# Designing a nanobody against glutamate racemase

The target was glutamate racemase from Caldisericota: MANPKPIGIFDSGVGGLSVVRSIRKVLPNENIIYVGDLKHFPYGTKTEEEVKTFAKNITKFLISQGVKLIIVACNTVSSIAMDDLRVLAKPIEVIGMIQSGAEYAVKTTKIKKVGVISTPLTARKHAYKNEIKKLDSSIEVFEVGSQELVNLVEDGVSFNDYACALAREKLEEPLSNGIDTLVLGCTHFPFLYKVVKNVVGEKVEVIDPAEYIAIRTVEYLKEIGENKDSQKTVFYTTYDKDSFKEKLSLFLDIENPEVYEVDI

The starting nanobody, numbered sequentially along its chain, was: QVQLQESGGGLVQPGGSLRLSCAASGSISSINKMGWYRQTPGNQRELVATINTLFPPKYADSLKGRFTISRENAENTVYLQMNSLKPEDTAIYYCKYLKLVSADDVAAYWGQGTQVTVSS

Modelled complex:
Amino acid sequence: MANPKPIGIFDSGVGGLSVVRSIRKVLPNENIIYVGDLKHFPYGTKTEEEVKTFAKNITKFLISQGVKLIIVACNTVSSIAMDDLRVLAKPIEVIGMIQSGAEYAVKTTKIKKVGVISTPLTARKHAYKNEIKKLDSSIEVFEVGSQELVNLVEDGVSFNDYACALAREKLEEPLSNGIDTLVLGCTHFPFLYKVVKNVVGEKVEVIDPAEYIAIRTVEYLKEIGENKDSQKTVFYTTYDKDSFKEKLSLFLDIENPEVYEVDI
Amino acid sequence: QVQLQESGGGLVQPGGSLRLSCAASGSISSINKMGWYRQTPGNQRELVATINTLFPPKYADSLKGRFTISRENAENTVYLQMNSLKPEDTAIYYCKYLKLVSADDVAAYWGQGTQVTVSS
């Protein structure tokens, strides 16, 4: 069954490009449309109603482009707007980061003890805990937030003794409770994978929700069909096309990317 | 802030070789892209070669086989080995460092440039 319609992916910024990379790795022939809403970045400083409005407008744009699937690569949108977007996009399926991370954790844990490290806001809202419990209420979830680890990534730290000591402190509670799985619940934390893995050891599986989104997409395309023709990836940004092109080159191996600036 | 120190430029005869070096210091990121660009008077900087944490090295098509970019393991120094140099390779060679500064933002830094002159 052939289906040449594109997969639509969006985020408030460039962090969702990790999802684009994961999809291209396992589904190299799929057409992709990516939207980075840089005009309204960052979403973390916006009201929930503002974020819902931005996400709905992007979703309408993606629908107008004829997408067959929408992937919400933004953790903020995934935590507050998924029901609204699913109603809006019907019958187009909408896949989110938090639901995907929760599914991955449920399928990965063997002893039903799962840690999550995220931003303080995500942890205070219990976003991953709530989703994991919906899937399997017997799983114990130890969710912690760390702005300090976010700040280390932003300062360019990938591995050093200070980062390991800080991660060990933040992960003390999950580890002392005997977790076997740790979810990287923020787009910053895959950049600290080496630090996190050093701290939690080889017996704790460290998982990235972006990897599972790619797996979920493969399974879903069995129902609606894959692209059999030549691949095309198109990028839209709501602000500063040239700056966006520069940022793409860090995350994706694409020469002369097709980038457009749009008013959404 | 990232500081870039370039070295290895100079005067060479056609057919000769040079090795450029670029050392990065300061706020270093393990997720980065480093590379060499060159510029002749009146023209925009053009790509020579890049090396990325995530991807294999890339080269301008016209320079494949003559130039090799490399990086020392766990080092913030990249090298450009330039062989079989031609007069048209005469340019200022700039090192560029591209780093992740947040989950959603990236910063670029440029070196001061090093002159390469190929003449008989």
């Amino acid at each position: 069954m052939a289906n040449p319609k594109p997969i639509g992916i969006f985020d408030s910024g460039v962090g969702g490009l990790s999802v684009v990379r994961s999809i291209r790795k396992v589904l190299p022939n799929e057409n992709i449309i990516y939207v980075g809403d840089l005009k309204h970045f960052p979403y973390g400083t916006k009201t929930e109603e503002e974020v819902k409005t931005f996400a709905k407008n992007i979703t309408k744009f993606l629908i107008s482009q004829g997408v067959k699937l929408i992937i919400v690569a933004c953790n903020t949108v995934s935590s507050i707007a998924m029901d609204d977007l699913r109603v809006l996009a019907k019958p187009i399926e909408v896949i989110g980061m938090i639901q995907s991370g929760a599914e991955y954790a449920v399928k990965t844990t063997k002893i039903k003890k799962v840690g999550v490290i995220s931003t303080p806001l995500t942890a205070r809202k219990h976003a991953y805990k709530n989703e994991i419990k919906k899937l399997d209420s017997s799983i114990e979830v130890f969710e912690v937030g760390s702005q300090e680890l976010v700040n280390l990534v932003e300062d360019g730290v990938s591995f050093n003794d200070y980062a390991c000591a800080l991660a060990r402190e933040k992960l003390e509670e999950p580890l002392s409770n005997g977790i076997d799985t740790l979810v990287l619940g923020c787009t910053h934390f895959p950049f600290l994978y080496k630090v996190v893995k050093n701290v939690v050891g080889e017996k704790v599986e460290v998982i990235d929700p972006a990897e599972y989104i790619a797996i979920r997409t493969v399974e879903y395309l069995k129902e609606i069909g894959e692209n059999k023709d030549s691949q095309k990836t198109v990028f839209y940004t709501t602000y500063d096309k040239d700056s966006f092109k520069e940022k793409l080159s860090l995350f994706l191996d694409i020469e002369n990317p097709e980038v457009y600036e749009v008013d959404i | 802030q990232v500081q870039l120190q370039e070295s290895g430029g100079g005067l060479v005869q056609p057919g000769g070789s040079l090795r450029l070096s670029c050392a990065a210091s300061g706020s270093i990121s393990s997720i980065n892209k480093m590379g060499w660009y060159r510029q002749t008077p009146g023209n925009q900087r053009e790509l020579v070669a890049t090396i990325n944490t995530l991807f294999p090295p890339k080269y301008a098509d016209s320079l494949k086989g003559r130039f090799t970019i490399s990086r020392e393991n766990a080092e913030n120094t990249v090298y450009l080995q330039m062989n079989s140099l031609k007069p048209e390779d005469t340019a200022i060679y700039y090192c560029k460092y591209l780093k992740l500064v947040s989950a959603d933002d990236v910063a670029a830094y440029w070196g001061q440039g090093t002159q390469v002159t190929v003449s008989s």

Every structure and effect described here came from computational prediction rather than measurement.

## CDR3 and its target neighbours

With K96R and D105Y, the binder was predicted to bind less avidly than the starting design, which remained the parent, the best design so far. Binder K96 had formed a salt bridge with target E246, and binder D105 another with target K247. The variant could not be placed reliably on the target. Tyrosine removed the charge needed for the second bridge, a plausible cost, but the effects of the two mutations could not be separated.

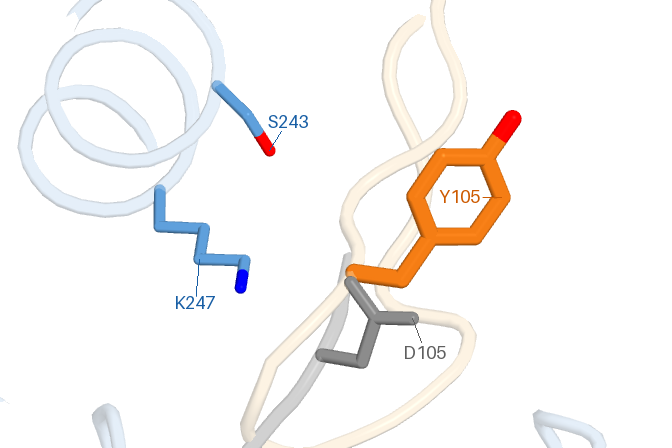
D105Y is shown with target S243 and K247, with the old side chain in gray, the new one in orange and target residues in blue. These views use one predicted model apiece and draw its polar contacts as dashes; only those that persist from model to model count as bonds in the text.

Carrying V101I, the binder formed a weaker predicted interaction than the parent. In CDR3, V101 had only grazed target E154, and the isoleucine variant had no dependable binding pose. So light a contact did not explain why one extra carbon mattered.

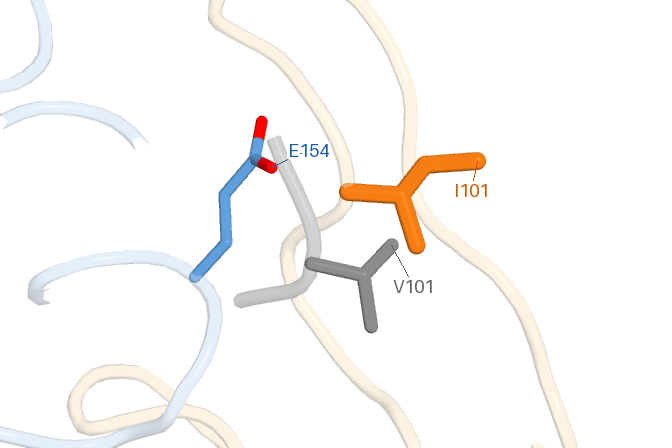
V101I is shown beside target E154.

The K99P design performed worse than the parent in the predictions. Binder K99 had made only marginal contact with target L250, and the variant's placement was uncertain. Proline restricts the backbone and lacks an amide hydrogen, so it may have disturbed the shape of CDR3.

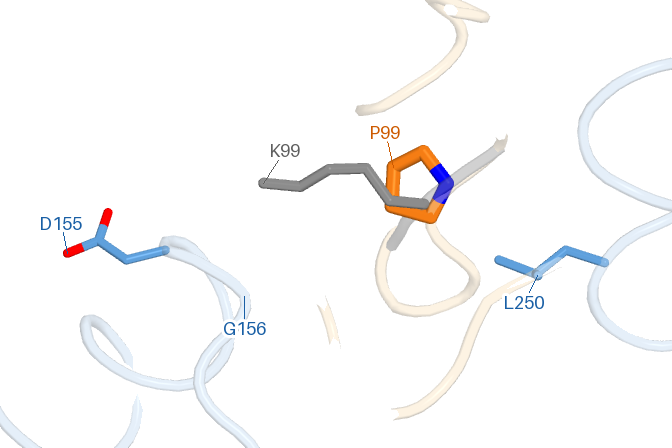
K99P, laid onto the parent's pose, is shown with target D155, G156 and L250.

## Across the three binding loops

The S29R design seemed, by computation, to bind less strongly than the parent. S29 in CDR1 had brushed target G156, and no trustworthy pose emerged with arginine. A long, charged side chain may have been hard to accommodate beside this target loop.

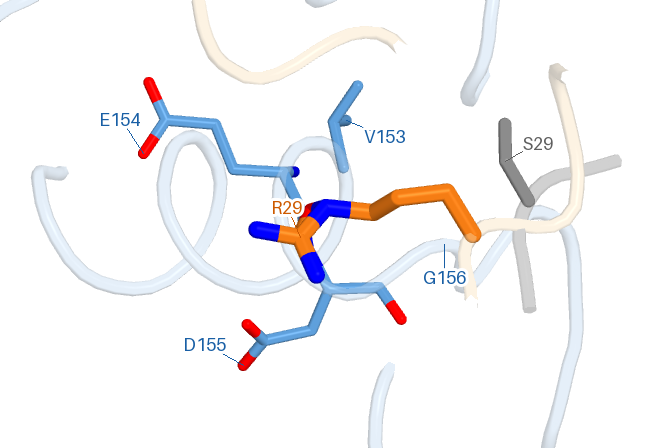
S29R is shown with target V153, E154, D155 and G156.

The mutation P56T diminished predicted binding. P56 in CDR2 had scarcely reached target D253, and the variant's contacts could not be established. The proline's value may have lain in shaping the loop beside binder F55, which rested against target F251, L252 and D253.

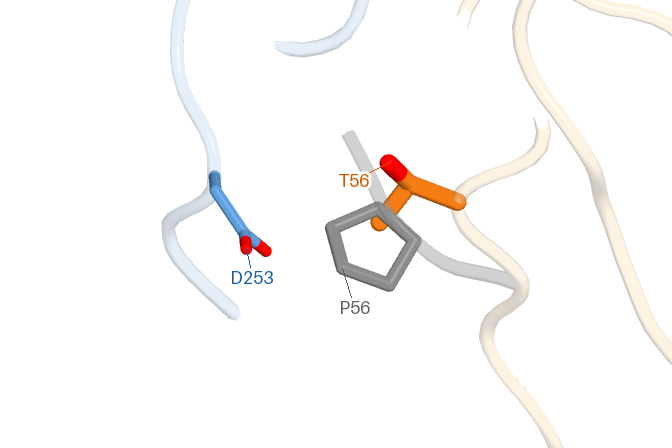
P56T, laid onto the parent's pose, is shown beside target D253.

With N32S, the binder was expected to hold the target less avidly than the parent did. N32 in CDR1 had lain at the edge of contact with target L250, and the serine variant could not be positioned with confidence. The contacts offered no clear reason for the loss.

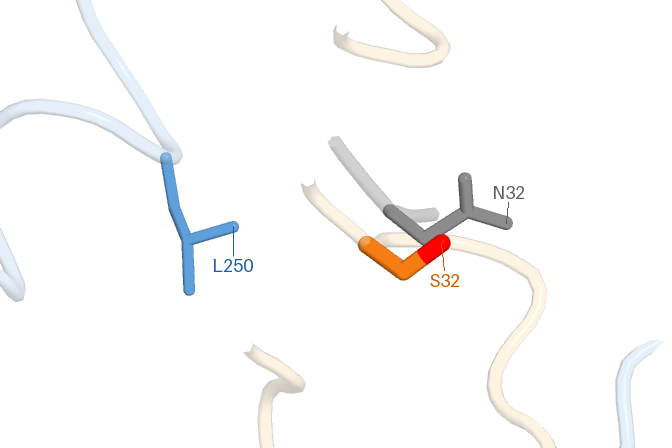
N32S is shown beside target L250.

Carrying S30Y, the binder made a weaker modelled interaction than the parent. S30 in CDR1 had lightly touched target G156, S158 and F191. Although an aromatic ring might seem a natural partner for phenylalanine, no reliable pose resulted, and tyrosine may have been too bulky for the site.

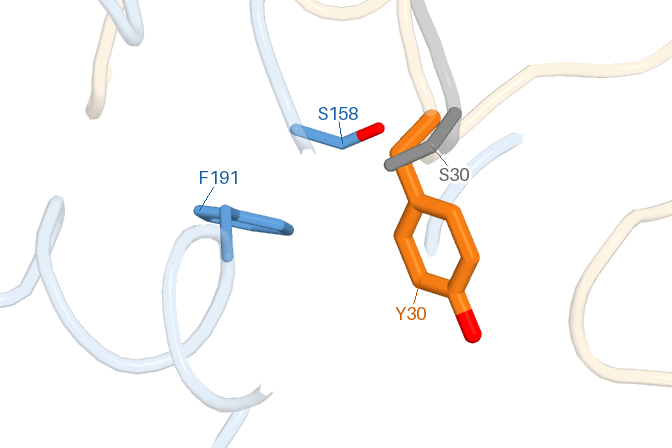
S30Y, laid onto the parent's pose, is shown with target S158 and F191.

Against the target, the A103R design was predicted to perform far better than the parent, and it became the new parent. This CDR3 position exchanged a backbone hydrogen bond to target H188 for one to target E154. Elsewhere, binder I31 gained packing against target S158, while binder K33 gained a hydrogen bond to the backbone of target S249 and a salt bridge with target D253. Binder K58 lost its own bridge to that aspartate.

Arginine's charge could suit the neighbourhood of a glutamate, but it formed no salt bridge there. The spread of changes suggested that the benefit came from a resettling of the wider interface.

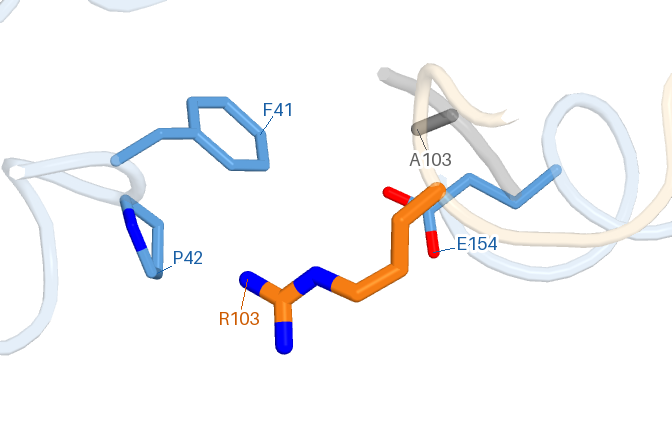
A103R is shown with target F41, P42 and E154, with the earlier binder laid onto the variant's pose.

## The surface around target F251 and D253

The design with L54I and F55L appeared in the predictions to bind far less strongly than the parent. In CDR2, L54 had barely met target L250, whereas F55 had packed against target R21, F251, L252 and D253. The variant had no convincing pose. Losing the broad aromatic face was a likely cause, though isoleucine's branching near the backbone could also have contributed.

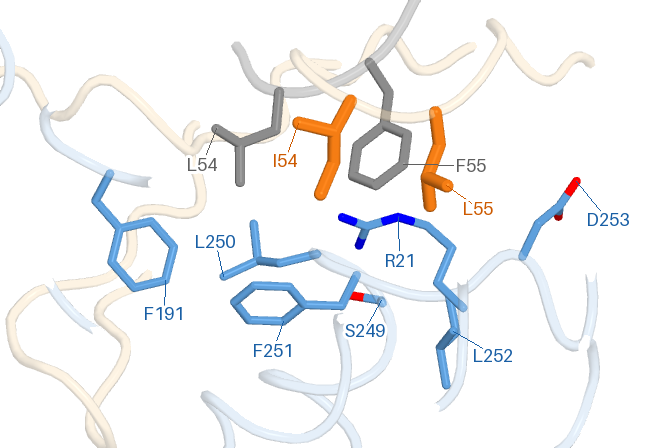
L54I and F55L are shown with target R21, F191 and the stretch from S249 to D253.

The mutation L100Y greatly diminished computed binding. L100 in CDR3 had nestled against target G156, L250 and F251, and tyrosine kept only the F251 contact. Binder I31 also lost its packing on target S158, although binder K58 regained its bridge to target D253. The larger, more polar ring apparently fitted this largely nonpolar site less well than leucine.

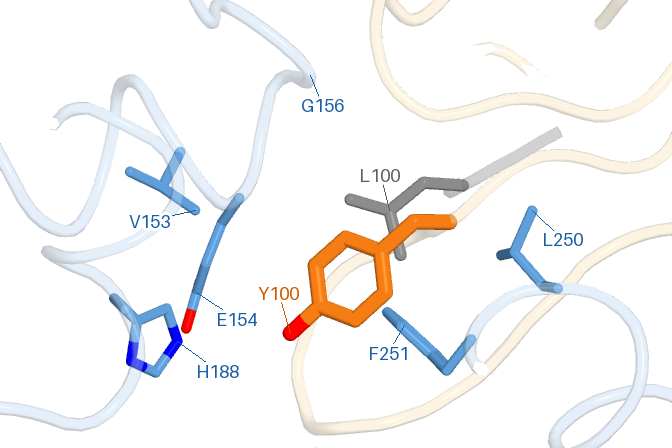
L100Y is shown with target V153, E154, G156, H188, L250 and F251.

With K58M, the binder was predicted to bind more avidly, and the mutation was carried forward. In the parent, K58 of CDR2 had hydrogen-bonded to the backbone of target D253. Methionine instead packed against target D253 and E255. Removing a positive charge beside two acidic residues might look costly, but this lysine had already lost its salt bridge. A flexible, uncharged side chain may have covered the surface with a smaller penalty for shedding water.

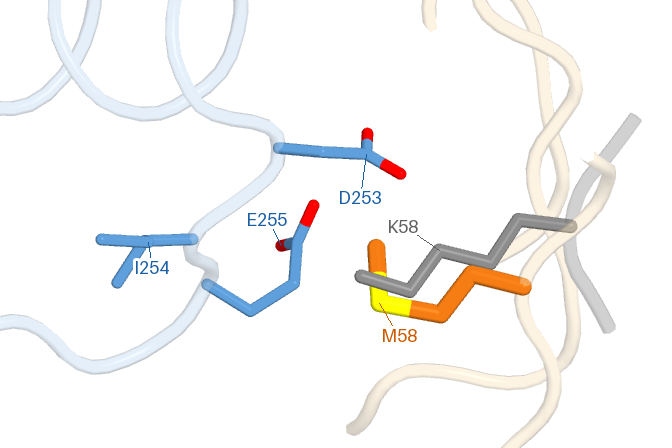
K58M is shown with target D253, I254 and E255.

## The target segment from E154 to S158

Carrying S30D and T53S, the binder formed a stronger predicted interaction than the parent, and both mutations were kept. Binder S30 had by now been hydrogen-bonding to the backbones of target G156 and S158 and to the S158 side chain. Aspartate retained only the side-chain bond, while position 53 in CDR2 made no lasting target contact with either residue.

Elsewhere, binder S102 gained packing and a hydrogen bond with target E154, and binder L100 traded target G156 for F191. Binder S29 lost a hydrogen bond to the backbone of target G156, and binder L54 lost its packing against target F191. These mixed changes gave no simple explanation, and neither mutation could be credited alone.

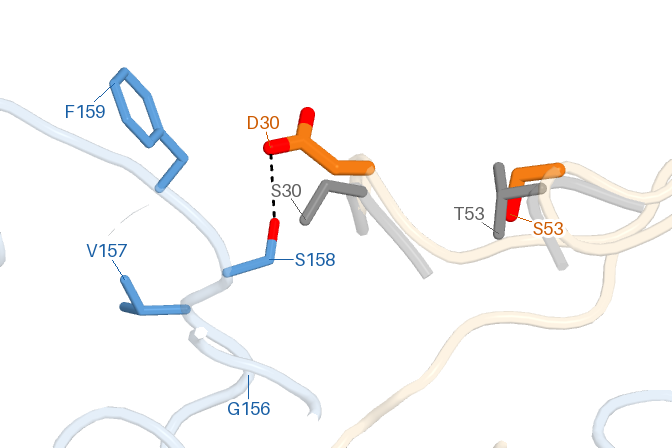
S30D and T53S are shown with target G156, V157, S158 and F159.

The V101Y design performed far worse than the parent in the computed comparison. In this parent, binder V101 had shared a backbone-to-backbone hydrogen bond with target G156, whereas tyrosine merely skimmed target E154 and D155. Binder D30 and I31 lost their respective hydrogen bond and packing with target S158, and binder N52 lost a hydrogen bond to target D253. The bulky ring probably displaced the CDR3 backbone. Together with V101I, this suggested little tolerance for anything larger than valine.

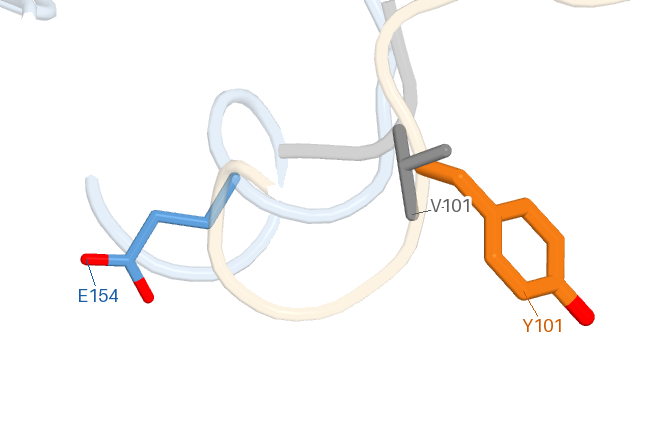
V101Y is shown beside target E154.

The S102A design seemed, as modelled, to bind more strongly than the parent and took its place. Serine had packed against and hydrogen-bonded to target E154, which alanine hardly touched. However, binder D30 gained hydrogen bonds to the backbones of target G156 and S158, plus packing against target V157. Binder I31 lost its packing with target S158 and L250, as did binder L100 with target F191. Giving up a polar contact in CDR3 may have let D30 settle more closely against the target loop.

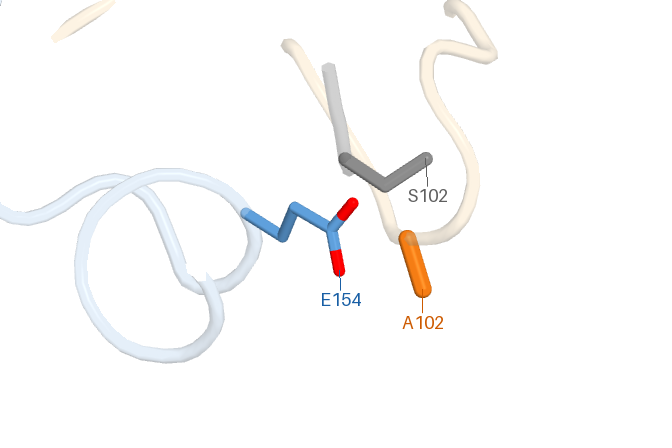
S102A is shown beside target E154, with the earlier binder laid onto the variant's pose.

The paired mutations D30N and I31L sharply diminished predicted binding. Binder D30 had engaged target G156 through S158 by packing and hydrogen bonds, and binder I31 had leaned on target F191. No dependable pose was found for the variant. Both mutations roughly preserved size, so the aspartate's charge, the isoleucine's shape or both may have mattered.

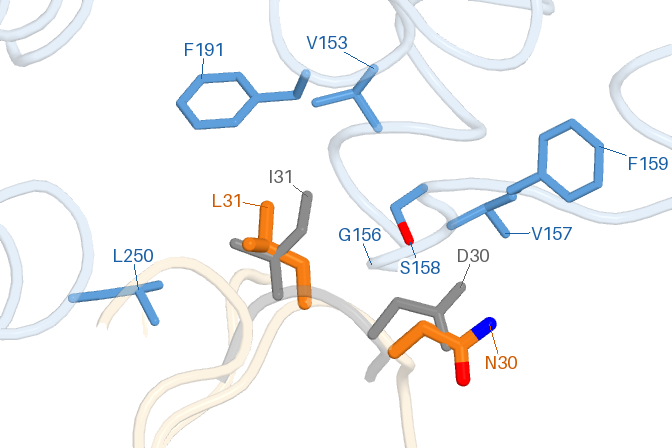
D30N and I31L are shown with target residues including G156, V157, S158 and F191.

## The target segment from S249 to E255

With F55S, the binder was expected to bind far less avidly than the parent. The phenylalanine in CDR2 had lain against target R21, F251, L252 and D253, while serine offered only a hydrogen bond to D253. Binder N52 also lost hydrogen bonds to target D253 and the backbone of target L250, and Y37 in the binder's framework lost its packing against target E255. This single mutation supported the inference that the ring both covered the surface and steadied neighbouring contacts.

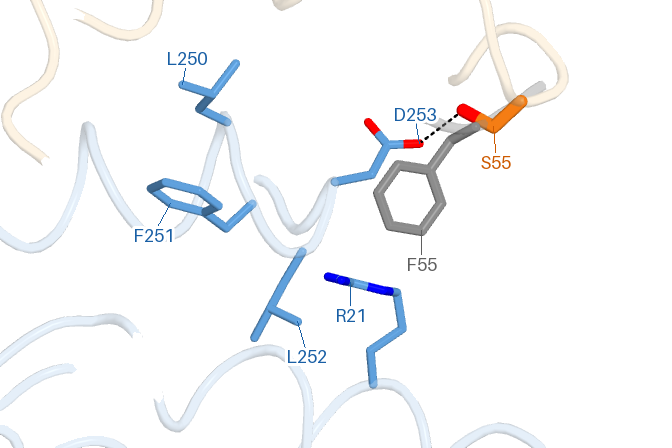
F55S is shown with target R21, L250, F251, L252 and D253.

Carrying K33H and R103Y, the binder formed a far weaker computed interaction than the parent. K33 in CDR1 had made salt bridges with target D253 and E255, hydrogen-bonded to target S249 and packed against target L250. Binder R103 had made its backbone hydrogen bond to target E154. The variant's position was uncertain. Histidine, shorter and mostly neutral, would be unlikely to sustain those bridges, but replacing the arginine could also have been responsible.

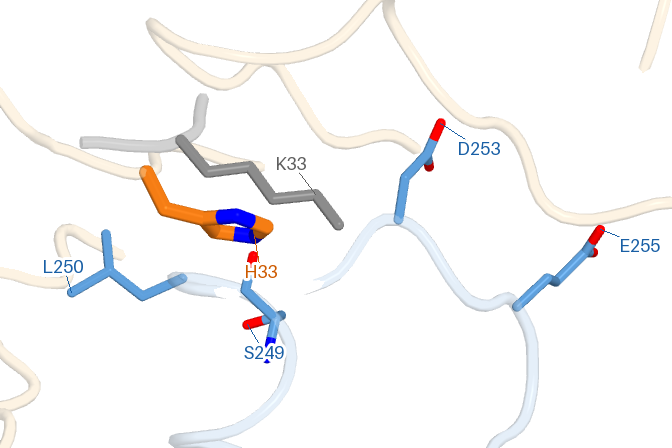
K33H is shown with target S249, L250, D253 and E255.

## The interface as a whole

The best design overall carried S30D, T53S, K58M, S102A and A103R. It was predicted to bind far better than the starting nanobody, and its interface was modelled with confidence.

Its sequence was: QVQLQESGGGLVQPGGSLRLSCAASGSISDINKMGWYRQTPGNQRELVATINSLFPPMYADSLKGRFTISRENAENTVYLQMNSLKPEDTAIYYCKYLKLVARDDVAAYWGQGTQVTVSS

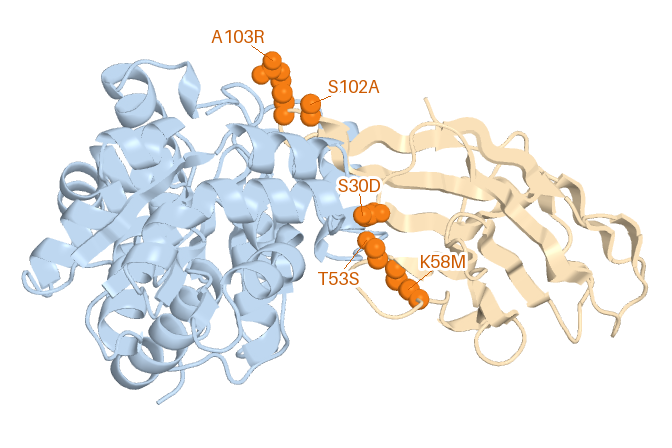
The final complex is shown with the target in pale blue, the binder in pale orange and the side chains that differ from the start as orange spheres.

The predictions favored a hydrophobic centre over target F191, L250 and F251, covered by binder I31, L54, F55, L98, L100 and V106. Shape appeared to matter: phenylalanine was preferred at position 55, but leucine was preferred to tyrosine at 100. Around this centre, the favored design placed binder K33 against target D253 and E255, and binder K96 against target E246. At binder position 58, uncharged methionine did better than another lysine.

Along target E154 to S158, the predictions favored close backbone hydrogen bonding, with binder V101 and R103 flanking a small alanine at 102. They also favored aspartate at binder position 30, although it was only introduced together with serine at 53.

The predictions argued against extra bulk at binder positions 29, 100 and 101, tyrosine at 30, serine at 32 or 55, and proline introduced at 99 or removed from 56. Paired mutations that removed the charges of binder D30, D105, or K33 and R103 also fared poorly. Even residues that hardly touched this target were often best left unchanged.